# Building a binder against a tryptophan-rich, charged face of a DUF3632 protein

The target surface covered by this binder is both greasy and charged. Trp29, Trp64, Trp109 and Tyr152 supply broad aromatic faces. Around them lie acidic residues (Glu25, Asp26, Glu71, Asp74, Glu80, Asp113) and two basic ones (Arg70, Arg112). The target is a DUF3632 domain-containing protein from Actinoplanes.

Target sequence: MIELARYLRDEVPLADTVAAFAGDEDRLWPAWQAVVAAAVAGGDTDRDRLVALLVALGESGRAWFGAVLRESWDVYCPPEGSAADWARLNDFAARLTAAGIDFLTYAVWTLRDALESTGTVPPDLRPAVAPWFEHCGRMLHDACAAGEQRPYTAVGAFAAREGVPGPGFSVARWDFWQRRRA

The binder is a 65-residue minibinder that uses its first and third helices and the loop at its C-terminal end.

Starting design: MSFRIYRRFWERAEELFEAIDKNGLNPEAAEERAKRFLDELGVSPEDREELQKMFRRRLRYYFPR

In silico complex, binder last:
């Protein structure tokens, strides 16, 4: 397995790093955990370089990455994880989505937990909201304008009491998010 | 717990979530089916409890009441 730290320090070229991910899918699970850990621990440049790596691998080269990312949503979400780690994980997923590796449903989960669950936005959850609008704001708006449906996107209890329809994307849900995140 | 067993369980779990979403499977029935599959996998009691807890959490997350 390639050392991600050397790639992130620009000591190993992208193409060589891509080549090192070739092989048995079962060896990739710890590698994806390392990618996620590096994205959470690093800065903006680190996350951009990791996005470039995942893009270069292509869909066939990313077997099980989605499953590891999904597990990470449980691992890093407060109170289990810190607010800062959670925000950086969400930033990584948002950058992946903006680059065409589609995790837009994960935005809905983060926005539901932070903005739709209770009358007061939980302080530990709020920092994870901004990255989705920074990287995917147009995409979220367009999905909402189109009324796009996606599995497992039920509306949180507070938003439901306020009349936001669900599941899926909607203009009402977009408007609600803007009011809550302001 | 081995990564292969973990993967097998979550592949089955995804089938159950789709059955709830697309085919109207009762969430309580889905949880019972997941429990029976864990028994078939023969995992330790500790791993069984952990996976059941994780399944229930994700089930509630996808299909809140």
């Amino acid at each position: 397995m390639i050392e991600l730290a050397r790639y992130l320090r620009d000591e190993v070229p992208l193409a060589d790093t891509v080549a090192a991910f070739a092989g048995d899918e079962d060896r990739l699970w710890p590698a994806w955990q390392a990618v996620v850990a590096a994205a959470v621990a690093g800065g903006d440049t680190d996350r951009d370089r990791l996005v470039a790596l995942l893009v270069a691998l292509g869909e066939s080269g990313r077997a099980w990455f989605g499953a590891v990312l999904r597990e990470s949503w449980d691992v890093y979400c407060p109170p289990e994880g810190s607010a800062a780690d959670w925000a950086r994980l969400n930033d990584f997923a948002a950058r992946l989505t903006a680059a065409g590796i589609d995790f837009l449903t994960y935005a809905v989960w983060t926005l539901r937990d932070a903005l739709e669950s209770t009358g007061t936005v939980p302080p530990d959850l709020r920092p994870a909201v901004a990255p989705w609008f920074e990287h995917c704001g147009r995409m979220l708006h367009d999905a909402c304008a189109a009324g796009e449906q996606r599995p497992y996107t039920a509306v949180g209890a507070f938003a439901a009491r306020e009349g936001v329809p669900g599941p899926g994307f909607s203009v009402a849900r977009w408007d609600f998010w803007q009011r809550r995140r302001a | 717990m081995s990564f292969r067993i973990y993967r097998r369980f979550w592949e089955r779990a995804e089938e159950l979530f789709e059955a709830i979403d697309k085919n109207g499977l009762n969430p309580e029935a889905a949880e019972e089916r997941a429990k029976r599959f864990l028994d078939e996998l023969g995992v330790s009691p500790e791993d069984r409890e952990e996976l059941q807890k994780m399944f229930r959490r994700r089930l509630r997350y996808y299909f809140p009441r």

In helix 1 of the binder, Phe3 and Tyr6 sat on target Trp29, Arg7 and Glu11 on Trp64, and Phe17 and Asp21 on Tyr152. In helix 3, Arg58 formed a salt bridge with Asp74, while Tyr61 and Tyr62 worked around Trp109, Arg112 and Arg70. Every structure and every binding outcome below was computed from models; none has been tested at the bench.

Each trial altered the running best, which at first was the starting design.

## Trial 1: Glu11Ala/Arg58Leu

With Glu11Ala/Arg58Leu made, binding to the target would probably be badly compromised, so the starting design stayed the running best. Glu11 had lain on target Trp64, and Arg58 had paired with Asp74 despite sitting close to the like-charged Arg70. Neither new side chain could be placed reliably in the model. Leucine cannot keep the salt bridge, which may have contributed, but the two effects cannot be separated.

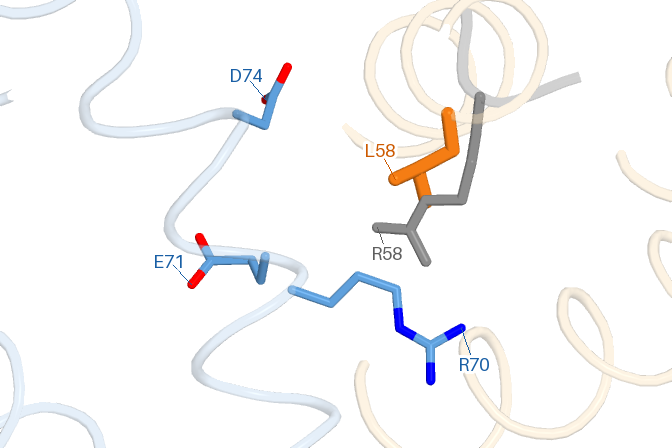
Binder Arg58Leu beside target Arg70, Glu71 and Asp74, with the old side chain in gray, the new one in orange and the target's residues in blue. Only one of the repeated predictions is pictured each time, with dashes for its possible hydrogen bonds; the description keeps to bonds found in a majority of the models.

## Trial 2: Tyr62Leu

With Tyr62Leu present, the binder's hold on the target was predicted to loosen greatly, and the replacement was dropped. Tyr62, in helix 3, had hydrogen-bonded to target Arg70 and packed against Arg70, Trp109 and Tyr152. Leucine still touched Trp109 and Tyr152 but lost Arg70 altogether. A likely reason is that leucine has neither an aromatic ring nor a hydroxyl group.

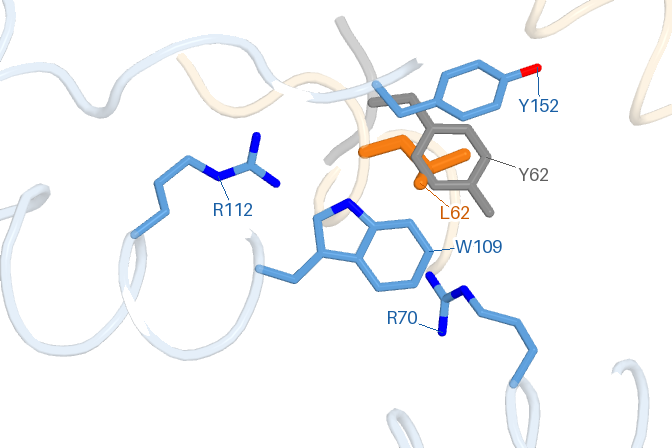
Binder Tyr62Leu with target Arg70, Trp109, Arg112 and Tyr152.

## Trial 3: Asp21Glu/Tyr61Gln

Engineered into the running best, the Asp21Glu/Tyr61Gln pair was predicted to loosen binding, and it was not kept. Glu21, near the end of helix 1, gained contact with target Pro151 and a hydrogen bond to the backbone of Tyr152. In helix 3, Gln61 reached Arg70 and still packed on Trp109, but the tyrosine's hydrogen bond to Asp113 was gone. So was the salt bridge between binder Arg58 and Asp74. The losses around position 61 may have outweighed the gains at 21, though the pair was not separated here.

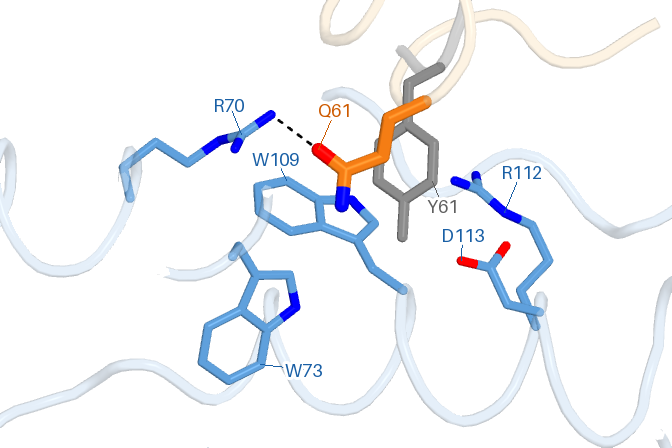
Binder Tyr61Gln with target Arg70, Trp73, Trp109, Arg112 and Asp113.

## Trial 4: Arg7Lys/Arg65Gln

Swapped into the running best, the Arg7Lys/Arg65Gln change was predicted to boost binding, and the pair was carried forward. Lys7 kept the packing of helix 1 on target Trp64 and added a salt bridge with Glu25. Residue 65, at the binder's C-terminus, had no lasting contact with the target before or after. The new charge pairing is a plausible source of the gain, but the replacements were made together and the credit remains shared.

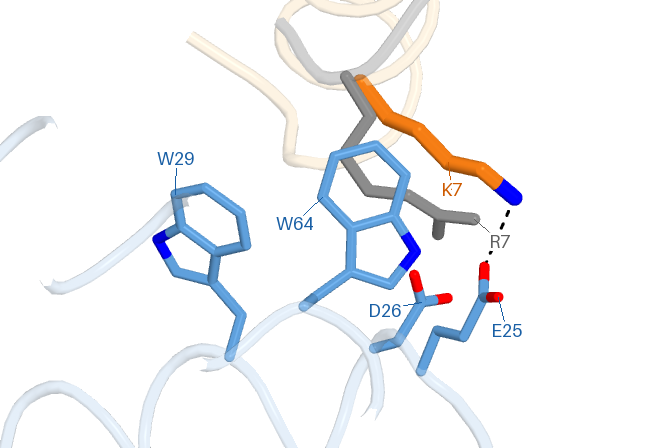
Binder Arg7Lys with target Glu25, Asp26, Trp29 and Trp64.

## Trial 5: Tyr61Gln

With Tyr61Gln made on its own, binding would probably be compromised, so Tyr61 stayed. Gln61 gained a hydrogen bond to target Arg70, still lay on Trp109, and kept its own backbone's hydrogen bond to Arg112. It lost the tyrosine's packing and hydrogen bond with Asp113, and Arg58 again let go of Asp74. In this background, the new bond to Arg70 probably did not repay those losses.

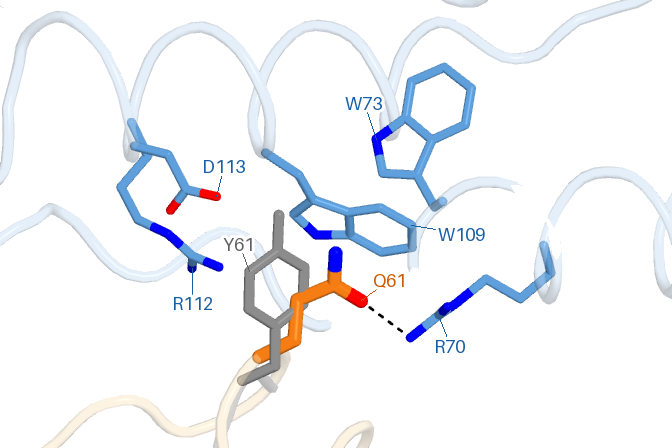
Binder Tyr61Gln, tried singly, with target Arg70, Trp73, Trp109, Arg112 and Asp113.

## Trial 6: Tyr6Trp

With Tyr6Trp present, the binder's hold on the target was predicted to tighten, and the replacement joined the running best. Tyr6 had packed only on target Trp29. Trp6 covered Trp29, Trp64, Ala67, Val68 and Glu71, and also hydrogen-bonded to Glu71. The larger aromatic side chain probably suits this patch because it can span more of it.

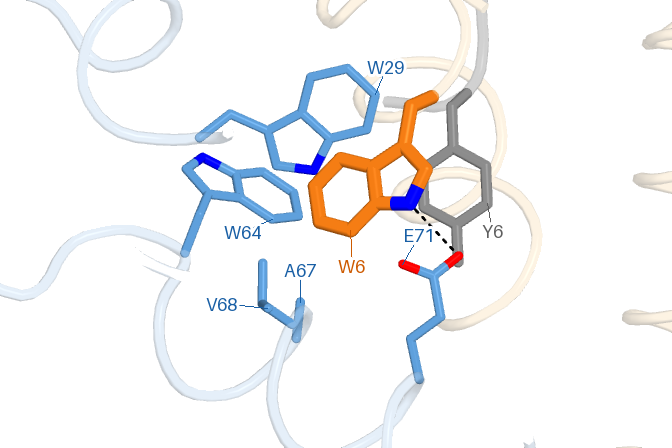
Binder Tyr6Trp with target Trp29, Trp64, Ala67, Val68 and Glu71.

## Trial 7: Trp10Phe

Engineered into the running best, Trp10Phe was predicted to loosen binding, and Trp10 was retained. This is not what the direct contacts suggest: Trp10 had only grazed target Glu71, whereas Phe10 packed on Trp64 and Ala67. Elsewhere, however, Trp6 lost Val68 and its hydrogen bond to Glu71, and Arg57 lost its salt bridge with Glu80. The smaller ring may have unsettled its neighbors.

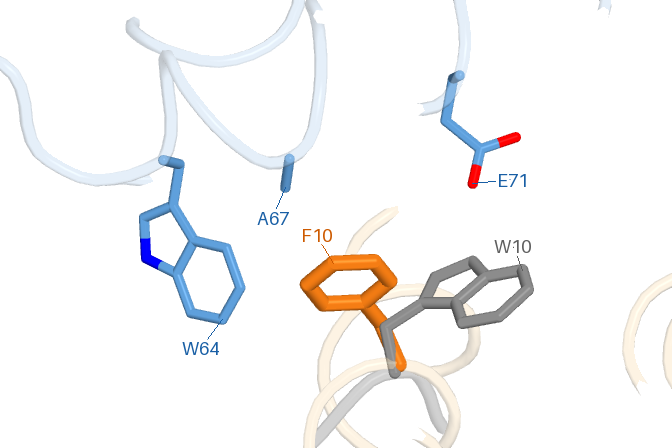
Binder Trp10Phe with target Trp64, Ala67 and Glu71.

## Trial 8: Phe17Ile/Arg57Lys/Tyr62Trp

Swapped into the running best, the Phe17Ile/Arg57Lys/Tyr62Trp change was predicted to impair binding severely, and none of it was kept. Ile17 still packed on target Tyr152. Lys57 held its salt bridge with Glu80 but not the one with Asp74. Trp62 stayed on Trp109 and Tyr152 but lost Arg70, and Lys7 lost its salt bridge with Glu25. Lost polar pairing is a reasonable suspicion, but no single replacement can be blamed.

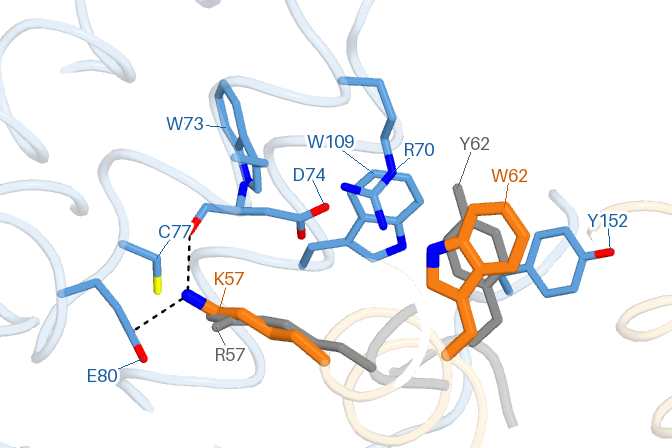
Binder Tyr62Trp and Arg57Lys with target Arg70, Trp73, Asp74, Cys77, Glu80, Trp109 and Tyr152.

## Trial 9: Trp10Phe/Glu18Asp/Tyr61Gln

With Trp10Phe/Glu18Asp/Tyr61Gln made, binding would probably be compromised, and the running best was unchanged. Phe10 again packed on target Trp64 and Ala67, and Gln61 again exchanged Asp113 for Arg70. Residue 18 only grazed Tyr152 in either form. Trp6 lost Val68. Trp10Phe had already looked unfavorable alone in this same background, so it may account for part of the loss.

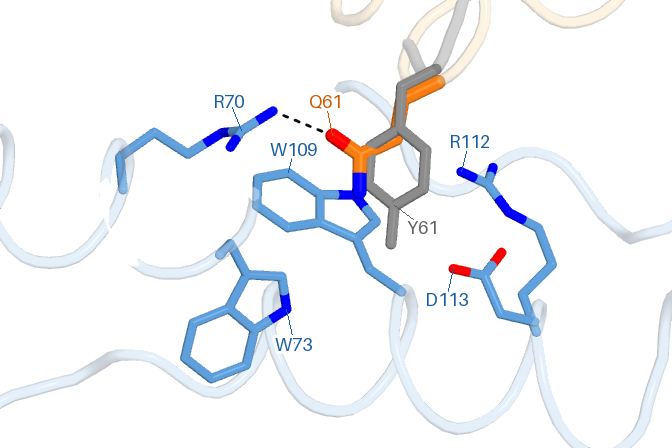
Binder Tyr61Gln, from the triple replacement, with target Arg70, Trp73, Trp109, Arg112 and Asp113.

## Trial 10: Arg58Gly

With Arg58Gly present, the binder's hold on the target was predicted to stay about the same, and the replacement was not adopted. Glycine gave up the salt bridge with target Asp74 and the packing on Arg70. Meanwhile Trp10 settled onto Trp64, Ala67 and Arg70, while Phe17 lost Tyr152. Removing a positive charge from beside Arg70 may have offset the lost salt bridge.

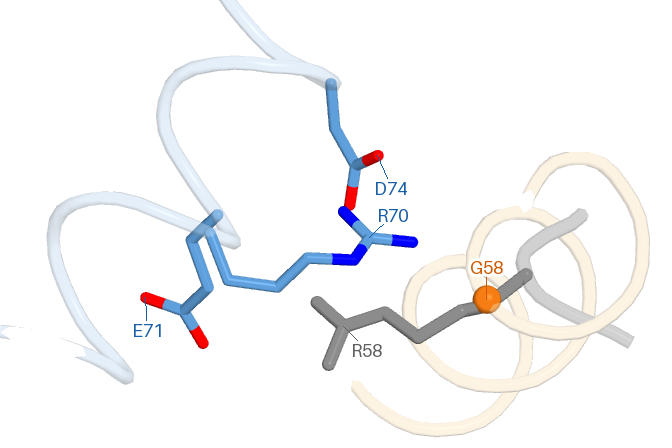
Binder Arg58Gly with target Arg70, Glu71 and Asp74.

## Trial 11: Arg57Asn

Engineered into the running best, Arg57Asn was predicted to loosen binding, and Arg57 stayed. The arginine, in helix 3, had formed salt bridges with target Asp74 and Glu80. Asn57 made no lasting contact, and Trp6 and Glu11 also lost packing. An uncharged side chain cannot form salt bridges with these acids, which probably explains much of the result.

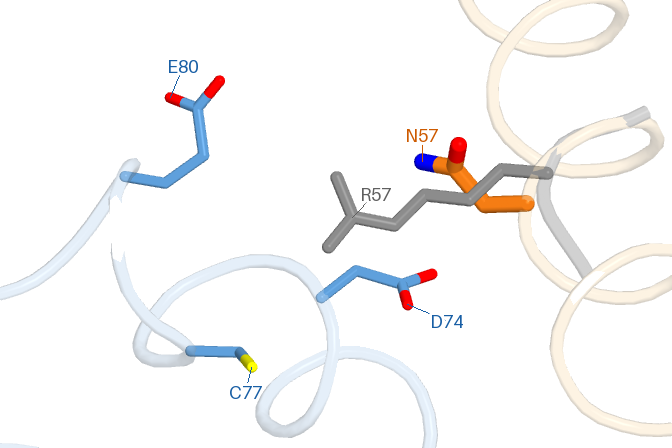
Binder Arg57Asn with target Asp74, Cys77 and Glu80.

## Trial 12: Asp21Val

Swapped into the running best, Asp21Val was predicted to impair binding, and Asp21 was kept. Val21 still touched target Tyr152 and added Pro151, so its own contacts do not explain the outcome. Farther away, Trp6 lost Val68 and Arg57 lost its salt bridge with Glu80, and these changes may matter more.

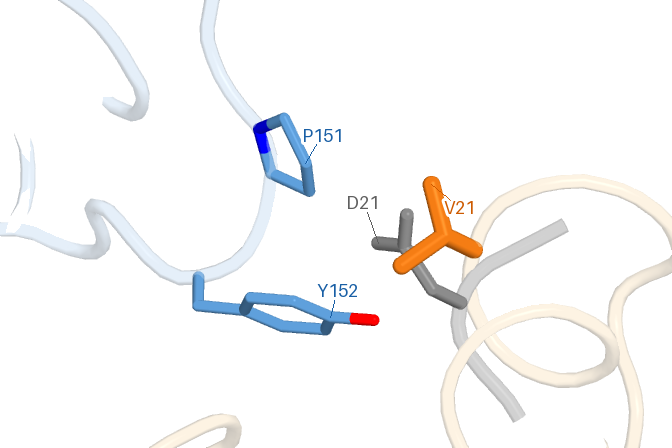
Binder Asp21Val with target Pro151 and Tyr152.

## Trial 13: Asp21Glu/Tyr61Gln

With Asp21Glu/Tyr61Gln made again, now alongside Lys7 and Trp6, binding would probably be badly compromised, and the pair was set aside. Glu21 again reached target Pro151 and the backbone of Tyr152. Gln61 bonded to Arg70 but this time lost its packing on Trp109 as well as Asp113. Losing that aromatic contact may be why the predicted penalty was large.

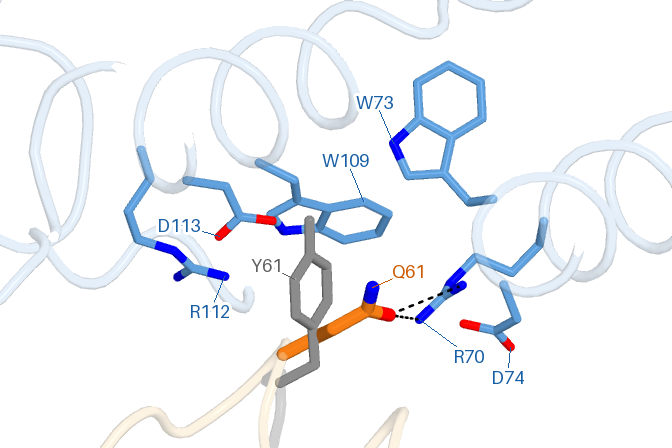
Binder Tyr61Gln, paired with Asp21Glu, with target Arg70, Trp73, Asp74, Trp109, Arg112 and Asp113.

## Trial 14: Asp21Ile/Arg57Lys/Arg58Glu

With Asp21Ile/Arg57Lys/Arg58Glu present, the binder's hold on the target was predicted to loosen greatly, and the running best stood. None of the three new side chains could be placed with confidence, so there are no contacts to interpret. Glu58 would put a negative charge where Arg58 had paired with target Asp74, a possible source of repulsion, but the effects cannot be divided.

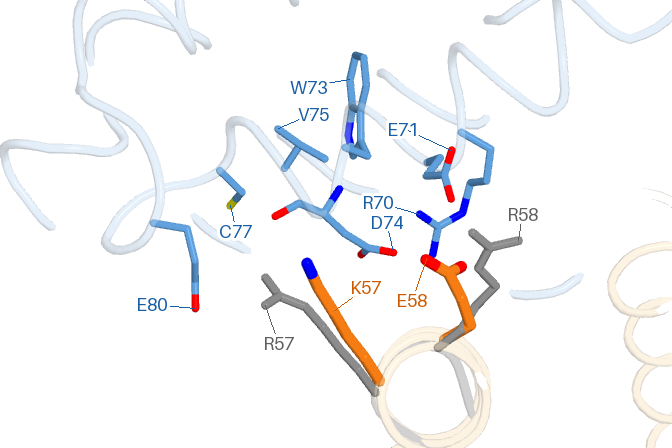
Binder Arg57Lys and Arg58Glu, laid onto the earlier design's pose, with target Arg70, Glu71, Trp73, Asp74, Val75, Cys77 and Glu80.

## Trial 15: Ser2Thr/Glu11Leu/Tyr61Gln

Engineered into the running best, Ser2Thr/Glu11Leu/Tyr61Gln was predicted to tighten binding, and all three replacements were carried forward. Thr2, like Ser2, only grazed target Trp29. Leu11 stayed on Trp64, and Gln61 bonded to Arg70 while keeping Trp109. Trp10 now packed on Trp64, Ala67 and Arg70, although Arg57 and Arg58 lost their salt bridges with Asp74. A nonpolar leucine plausibly suits Trp64 better than a charged glutamate, but the gain belongs to the set.

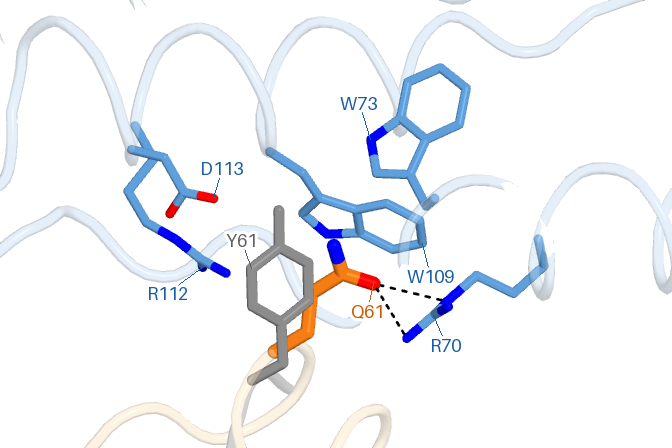
Binder Tyr61Gln, from the set with Ser2Thr and Glu11Leu, with target Arg70, Trp73, Trp109, Arg112 and Asp113.

## Trial 16: Lys7Asn/Leu11Val/Gln61Tyr

Swapped into the running best, Lys7Asn/Leu11Val/Gln61Tyr was predicted to impair binding severely, and it was rejected. Asn7 kept target Trp64 but lost the salt bridge with Glu25. Val11 made no lasting contact, and Trp10 came away from Trp64 and Ala67. Tyr61 recovered Asp113, and Tyr62 regained Arg70. Weaker cover over Trp64 is a likely contributor, though the replacements were not separated.

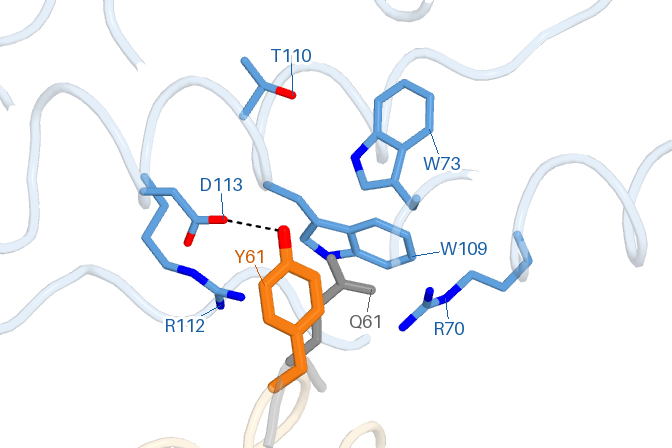
Binder Gln61Tyr with target Arg70, Trp73, Trp109, Thr110, Arg112 and Asp113.

## Trial 17: Met1Glu/Phe17Gln/Arg57Lys

With Met1Glu/Phe17Gln/Arg57Lys made, binding would probably be badly compromised, and the running best did not change. Met1 had only grazed target Trp29, Phe17 had packed on Tyr152, and Arg57 on Asp74. None of the new side chains could be positioned reliably. Polar Gln17 cannot offer Tyr152 an aromatic partner, which may have hurt, but the blame remains shared.

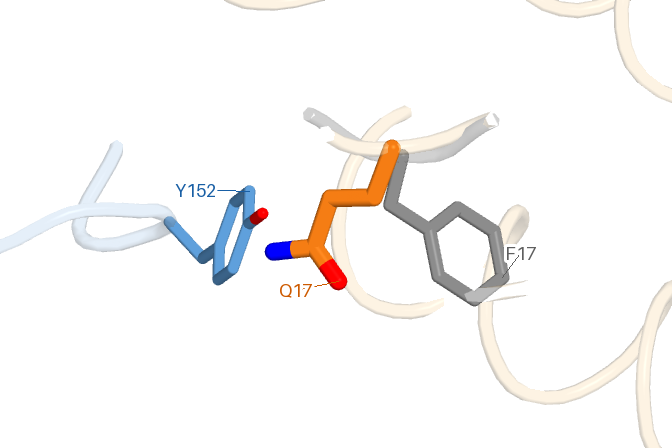
Binder Phe17Gln, laid onto the earlier design's pose, with target Tyr152.

## The final design

The best design overall was the one from trial 15. It carries Ser2Thr, Tyr6Trp, Arg7Lys, Glu11Leu, Tyr61Gln and Arg65Gln, and is predicted to bind far better than the starting design.

Final design: MTFRIWKRFWLRAEELFEAIDKNGLNPEAAEERAKRFLDELGVSPEDREELQKMFRRRLRQYFPQ

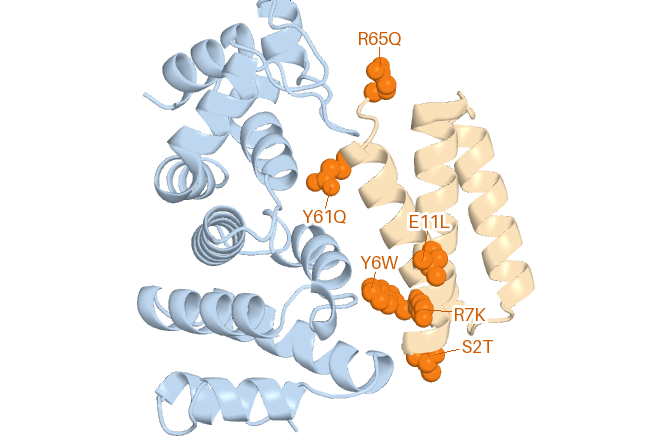
The whole final complex, with the target in pale blue, the binder in pale orange and the side chains that differ from the start as orange spheres.

## What this target wants from a binder

The predictions favor a broad aromatic and nonpolar cover over target Trp29, Trp64 and Ala67. Tryptophan at binder position 6 has the clearest support, having been tested alone. Tryptophan at 10 also looks better than phenylalanine. Leucine at 11 belongs to the best design, while alanine and valine appeared only in sets that fared far worse, so a preference for bulk there is tentative.

Lysine at 7 is favored for pairing with Glu25 while covering Trp64, though it was never tested alone. Arginine at 57, facing Asp74, is better supported: asparagine was unfavorable by itself, and lysine appeared only in losing combinations. Position 58 is more forgiving, since glycine was nearly neutral.

Near Trp109 and Tyr152, the predictions favor keeping Tyr62 and avoiding leucine there. Its bond to Arg70 cannot be the whole story, because the final model lacks it. Phe17 is best kept, with the caution that its replacements were tested only in company. Asp21 also merits keeping, as neither valine nor glutamate helped despite added contacts. Position 61 depends on its surroundings: glutamine looked unfavorable alone in an earlier background, yet it is part of the best design.

The things to avoid are losing aromatic cover, removing the positive charge at 57, and judging a replacement by its new contacts alone.